Variants of a minibinder against an MmcQ-like protein

The target is an MmcQ-like protein from Campylobacterota: MNFEQLDTYIRAKQGVTFDYPFDEKVRVYRIAEKMFALTSEDRPISVNLKFDPLYALELRSLYKGIIAGYHMNKKHWNTVTVEDSDVDDETVKELIDHSYDLVYEKLTKKQKALLG

The starting minibinder is: PPPSLENQIKLSIVQEITDGLMMIYIEVNDDDPYEEVGEEETEEKEKESEALDDEIEATLKEMSKIFAVLMSIRAALLQ

Folding the sequences together gives this model.
């Protein structure tokens, strides 16, 4: 999966916005101002996603392309390599959905209504 | 052309500060403090949660200004 495919899939989800809070390279994707994905155009293309901590442990054991989030102290952030990776495109999409759903489920009713 | 040795050292320091601040930003912006409460939302709890969110948002806005300064310093060092 390349950056354009990754970006297109993430942005197609309901209520997704993005910004660059650190620099012009790292894009942060949000719903209701809450982060669920971070990526950059630096190669190899990867995306940082939130997983349930036990699920994250399982995924890291199954895929070389999934590691604990770089520069992130939280156990639920993980770096998923999507370019030239053992994580296929369908699995990447499922993991993006998982991260999105984790954040969505914690939103208030008011916040969910704002997503459209 | 490559930056001078002095500017290479300064760039390395700026990068270390930026990386550290990014870790803090992600930690603060990722409000995932699970707290098992009686599952009942009270008006008092909602007000306390909203006030905390406002403080976090203000902090994140100040951090974004610091990032902008760091990016400006980096750009100057690369010239």
């Amino acid at each position: 999966m390349n950056f354009e495919q990754l970006d297109t899939y993430i942005r197609a989800k309901q209520g997704v916005t993005f910004d660059y809070p650190f620099d012009e390279k790292v894009r942060v994707y949000r719903i209701a101002e809450k982060m669920f994905a971070l990526t950059s155009e630096d190669r190899p293309i990867s995306v940082n996603l939130k997983f349930d901590p036990l699920y994250a442990l399982e995924l890291r054991s199954l895929y070389k392309g999934i590691i604990a989030g770089y520069h992130m102290n939280k156990k639920h952030w993980n770096t998923v390599t999507v370019e030239d990776s053992d994580v296929d495109d369908e699995t990447v999409k499922e993991l993006i959905d998982h991260s999105y759903d984790l954040v969505y489920e914690k939103l208030t009713k008011k916040q969910k209504a704002l997503l459209g | 052309p490559p930056p001078s040795l002095e500017n290479q050292i300064k760039l390395s320091i700026v990068q270390e500060i930026t990386d550290g601040l990014m870790m803090i930003y992600i930690e603060v912006n990722d409000d995932d403090p699970y707290e098992e409460v009686g599952e009942e939302e009270t008006e008092e709890k909602e007000k306390e949660s909203e006030a905390l969110d406002d403080e976090i948002e203000a902090t994140l806005k100040e951090m974004s200004k610091i990032f902008a300064v760091l990016m400006s310093i980096r750009a100057a060092l690369l010239q």

Nothing here was measured; all structures and binding effects are computational predictions.

The first candidate is S64W, on the binder's third helix, where Ser64 just grazes target Pro21. Applied to this binder, it is predicted to be detrimental, so the starting design remains the current lead. The variant cannot be placed reliably; perhaps the indole is too bulky here.

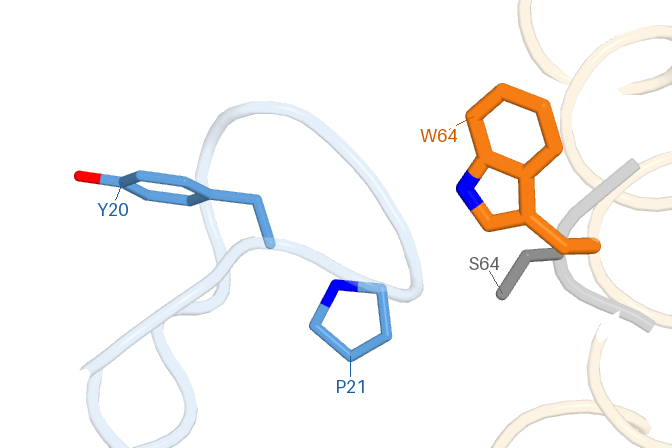
S64W beside target Tyr20 and Pro21, with the old side chain gray, the new one orange and target residues blue. These views use one predicted model apiece and draw its polar contacts as dashes; the text follows the consensus of the predictions, so the two can differ.

N29K alters the first helix, where Asn29 hydrogen-bonds to target Arg30 and rests against target Met35. Once it is in the sequence, affinity is expected to be lower. The new contacts are uncertain, but a lysine would probably be repelled by that arginine.

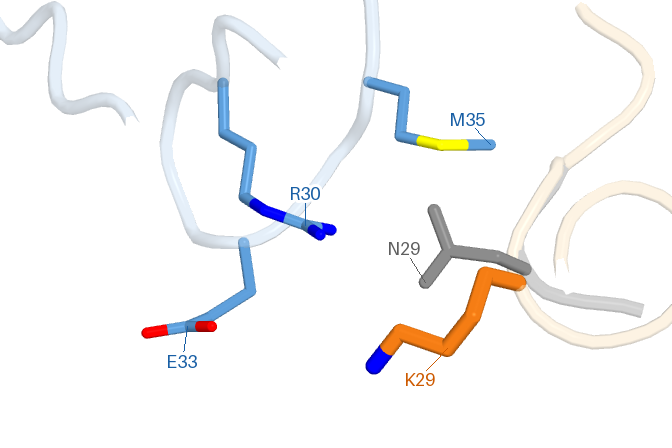
N29K with target Arg30, Glu33 and Met35.

I26D/F67R puts charges at two hydrophobic positions. Binder Ile26 nestles among target Phe22, Met35, Leu38 and Met72, and Phe67, on the third helix, meets the same phenylalanine. The modelled variant is seemingly a weaker binder, with no well-defined placement. Burying charge is a likely cost, though the two mutations cannot be judged separately.

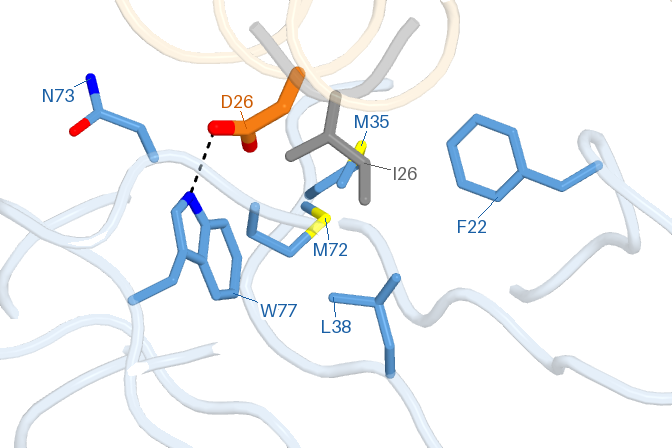
I26D among target Phe22, Met35, Leu38 and Met72.

Y25M/I26W replaces that isoleucine and its neighbour Tyr25, which lies against target Pro21 and Phe22 and hydrogen-bonds to target Arg30. The change is predicted to hurt binding. Without a dependable complex, I can only suspect the lost hydroxyl, crowding by tryptophan, or both.

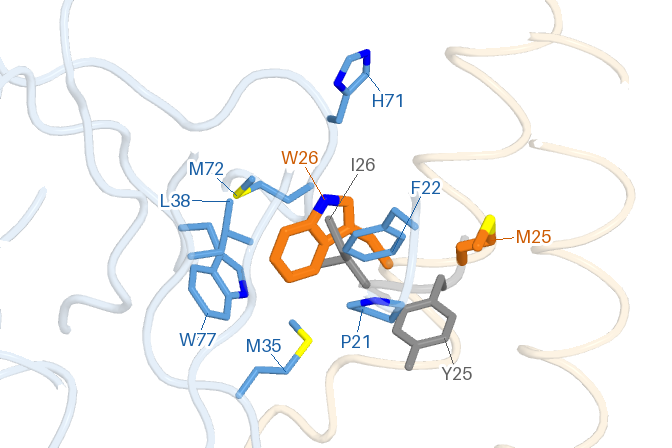
Y25M/I26W with target Pro21, Phe22, Met35 and Met72.

M23K changes a first-helix methionine that leans on target His71. Computed binding afterwards is about the same, and the mutation is not kept. Lysine preserves the contact, presumably because its long aliphatic stem can stand in for methionine.

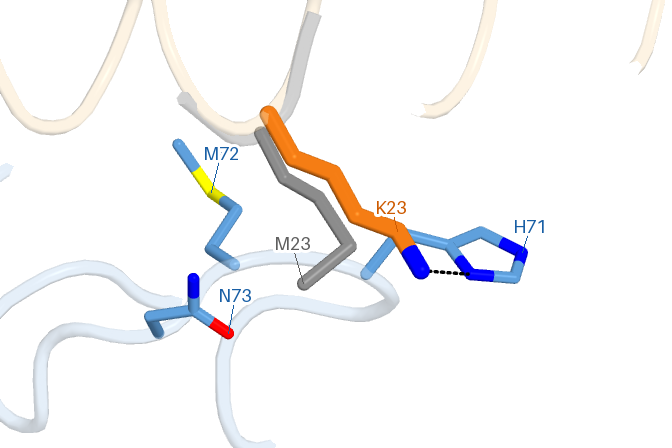
M23K near target His71, Met72 and Asn73.

Consider D30A, at the end of the first helix. Binder Asp30 forms a salt bridge with target Lys50 and both touches and hydrogen-bonds to target Trp77. The mutation is predicted to hurt binding. The resulting geometry is unresolved, but alanine can make neither polar interaction, a likely explanation.

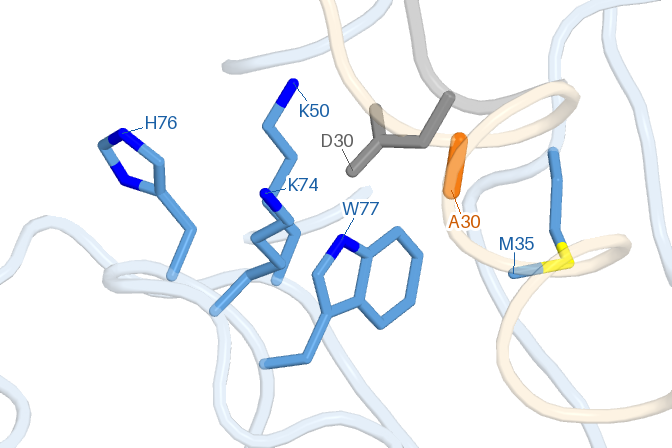
D30A with target Lys50 and Trp77.

M22L/D32N/M71I spans three sites. First-helix Met22 contacts target Phe22, loop residue Asp32 skims target Lys50, His76 and Lys106, and third-helix Met71 contacts target Asp23. Applied together, these mutations are predicted to be detrimental. Each is fairly conservative, and with no trustworthy pose the contacts offer no explanation.

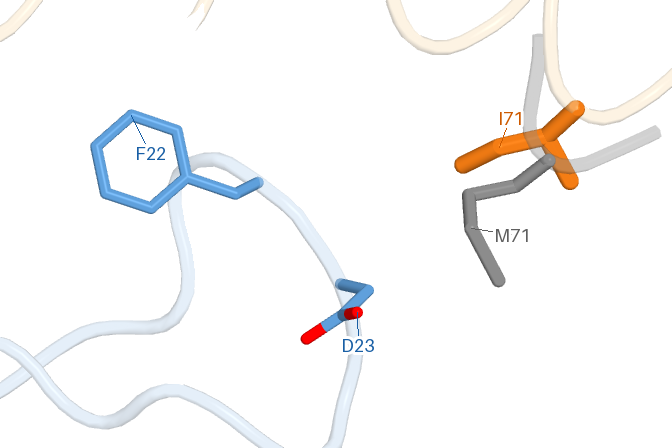
M71I beside target Phe22 and Asp23.

M71F alone puts a ring in place of the methionine beside target Asp23. With it in the sequence, expected affinity is essentially unchanged, and the current lead stands. Phe71 meets target Glu24 instead, while binder Ile26 loses target Leu38. This position seems to tolerate extra bulk without profiting from it.

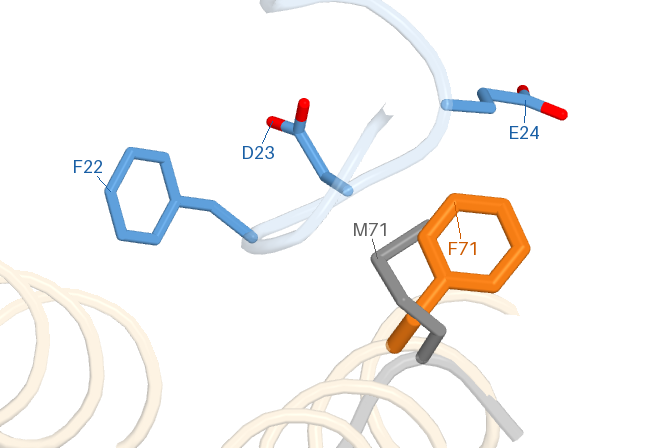
M71F with target Phe22, Asp23 and Glu24.

Y25G removes the side chain that engages target Pro21, Phe22 and Arg30. In the model this looks like a weaker binder, and it finds no convincing position on the target. Glycine gives up both packing and a hydrogen bond, and may also loosen the helix.

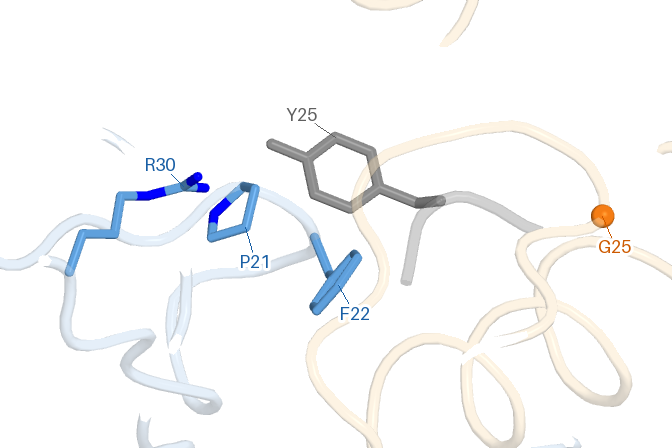
Y25G laid onto the earlier design's pose, with target Pro21, Phe22 and Arg30.

Y25K/M71L replaces the same tyrosine along with the methionine next to target Asp23. The pair is computed to hurt binding, and its docking is uncertain. Losing the ring and bringing positive charge toward target Arg30 are plausible causes, although the leucine may contribute.

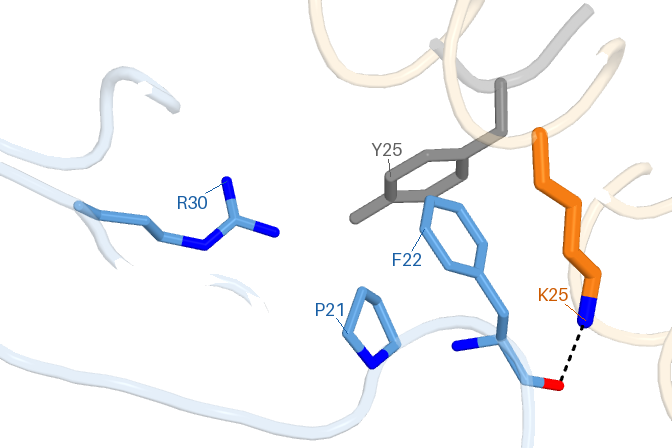
Y25K with target Pro21, Phe22 and Arg30.

D19L/F67N changes first-helix Asp19, which brushes target His71, and Phe67, which sits against target Phe22. Predicted binding afterwards is weaker. No reliable contacts emerge, but asparagine would probably cover that target ring poorly. Neither candidate that replaces Phe67 isolates its effect, however.

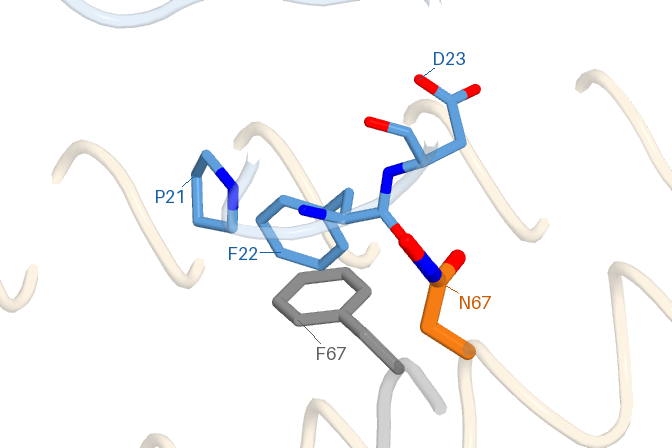
F67N near target Pro21, Phe22 and Asp23.

Now take N29D, at the binder asparagine touching target Arg30 and Met35. It is predicted to help binding, and this candidate becomes the current lead. Asp29 forms a salt bridge with Arg30 and hydrogen-bonds to the backbone of Met35 while still resting against that residue. Elsewhere, binder Glu50 gains target Thr108, while binder Ile26 and Asp30 lose packing with target Leu38 and Trp77 respectively, and binder Asp31 loses its bridge to target Lys34. Charge complementarity would explain both this result and the opposite one with lysine.

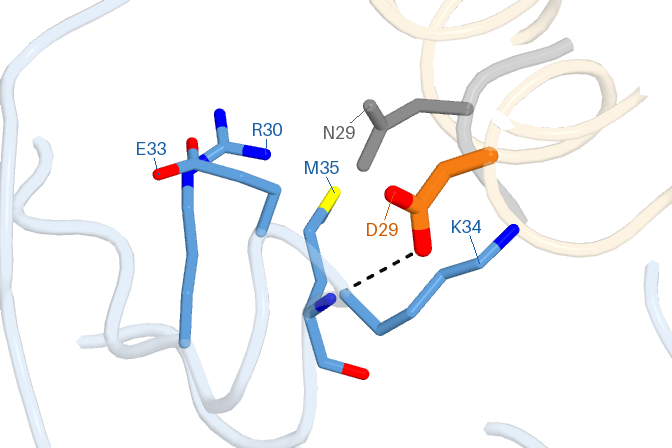
N29D with target Arg30, Lys34 and Met35.

D53E/S64E alters the third helix of the current lead. Asp53 has a salt bridge to target Lys34 and a hydrogen bond to target Gln111, while Ser64 hardly reaches target Pro21. Applied to this binder, the pair is predicted to be highly beneficial, and both mutations are carried forward. Glu53 keeps the bridge and now lies along Lys34. Glu64 settles against Pro21 and pairs with target Arg30, despite the like charge of target Asp19 nearby. Binder Asp29 also gains a backbone hydrogen bond to target Lys34. The glutamates' reach probably suits these basic residues, though neither can take sole credit.

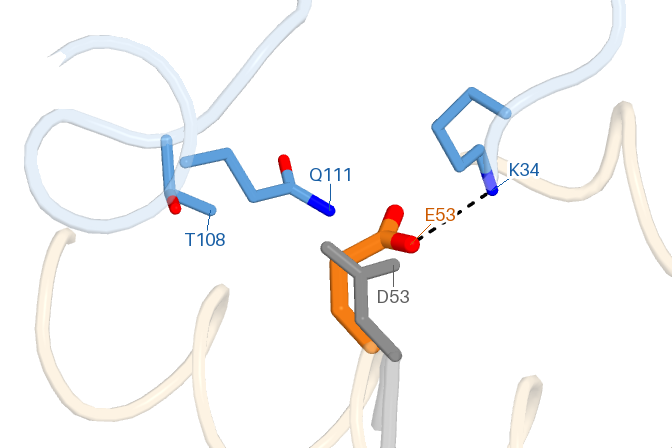
D53E with target Lys34, Thr108 and Gln111.

In M22K/M23Q/E50H, the outgoing methionines contact target Phe22 and His71 respectively, and third-helix Glu50 contacts target Thr108 and Lys110. Once these mutations are in, affinity is expected to be lower, so they are dropped. Binder Lys22 retains its predecessor's contact and adds a salt bridge to target Asp23, Gln23 retains His71, and His50 keeps only Lys110. The new bridge may not repay the loss of hydrophobic character or of an acid near Lys110.

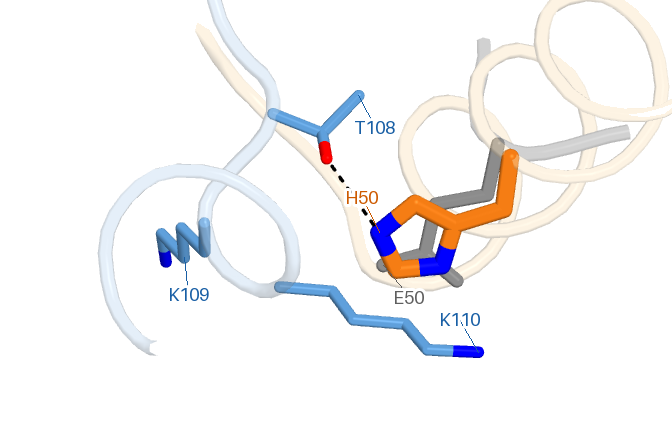
E50H beside target Thr108, Lys109 and Lys110.

D31I/E41D/S49R involves three lightly engaged binder residues. In the loops, Asp31 now has no consistent partner and Glu41 grazes target Lys109; on the third helix, Ser49 grazes target Thr108. Predicted binding afterwards is much stronger, making this the current lead. Asp41 forms a salt bridge with Lys109, whereas Ile31 and Arg49 only brush target Lys34 and Thr108 respectively. Binder Tyr34 gains packing against target Lys106 and Leu107, plus a hydrogen bond to the latter's backbone, while binder Glu46 loses Thr108. The region may have settled more snugly, but no single mutation can be credited.

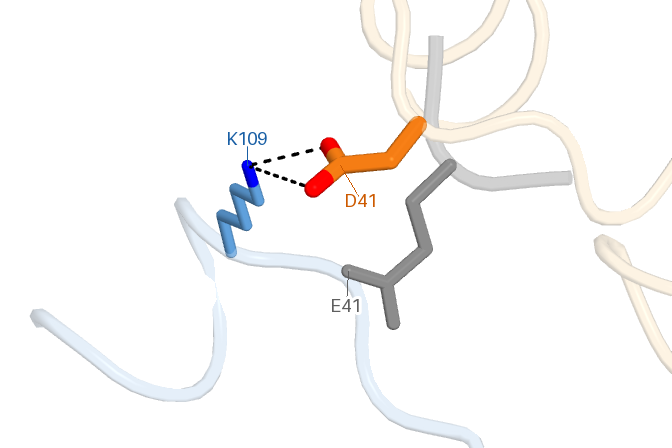
E41D with target Lys109.

M22R/D32L/D41E replaces the methionine on target Phe22 and two loop aspartates, Asp32 and Asp41, now paired with target Lys106 and Lys109. The change is predicted to hurt binding and is not kept. Arg22 still touches the phenylalanine, but neither Leu32 nor Glu41 holds a lasting contact. Binder Tyr34 loses target Leu107 and binder Asp30 loses packing with target Trp77, although binder Asp54 gains a bridge to target Lys110. Losing both loop salt bridges is a likely cause.

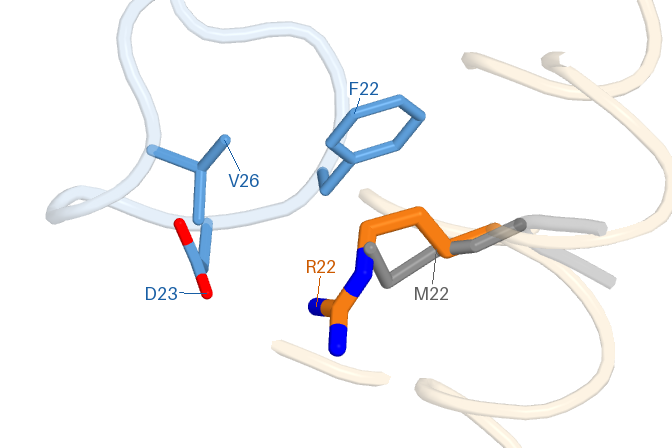
M22R near target Phe22, Asp23 and Val26.

The best design overall carries N29D/D31I/E41D/S49R/D53E/S64E. It has a confidently modelled interface and is predicted to bind far better than the start.

Its sequence is: PPPSLENQIKLSIVQEITDGLMMIYIEVDDIDPYEEVGEEDTEEKEKEREALEDEIEATLKEMEKIFAVLMSIRAALLQ

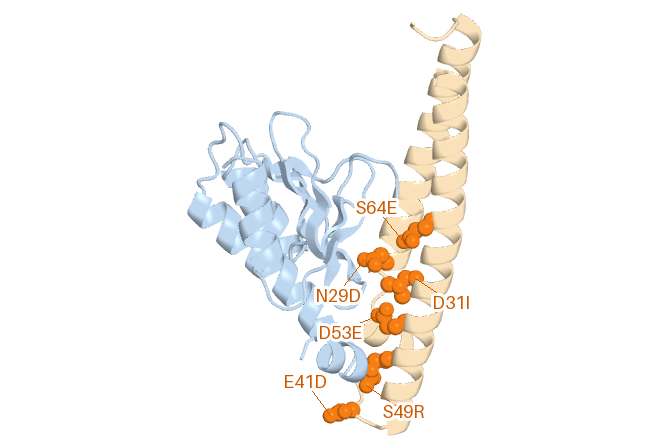
The final complex, with the target pale blue, the binder pale orange and side chains that differ from the start as orange spheres.

For this target, the predictions favor a hydrophobic core flanked by acids. Binder Tyr25, Met22 and Phe67 cover target Phe22, with the tyrosine also hydrogen-bonding to target Arg30, and binder Ile26 fits against target Met35, Met72 and Trp77. Of these four binder residues, only Tyr25 is tested alone. Around them, the favored carboxylates are Asp29 by the backbone of target Met35, Asp30 at target Lys50 and Trp77, Glu53 at target Lys34, and Glu64, which holds the salt bridge to target Arg30 in the final model. Binder Asp32, Tyr34, Asp41 and Glu50 extend the interface along target Lys106 to Lys110.

Binder positions 23 and 71 tolerate lysine and phenylalanine respectively. The predictions argue against lysine at 29, tryptophan at 64 and stripping the side chain at 25 or 30. Less certainly, since those mutations come in combinations, they also disfavor polar residues in the core and replacement of the aspartates at 32 and 41.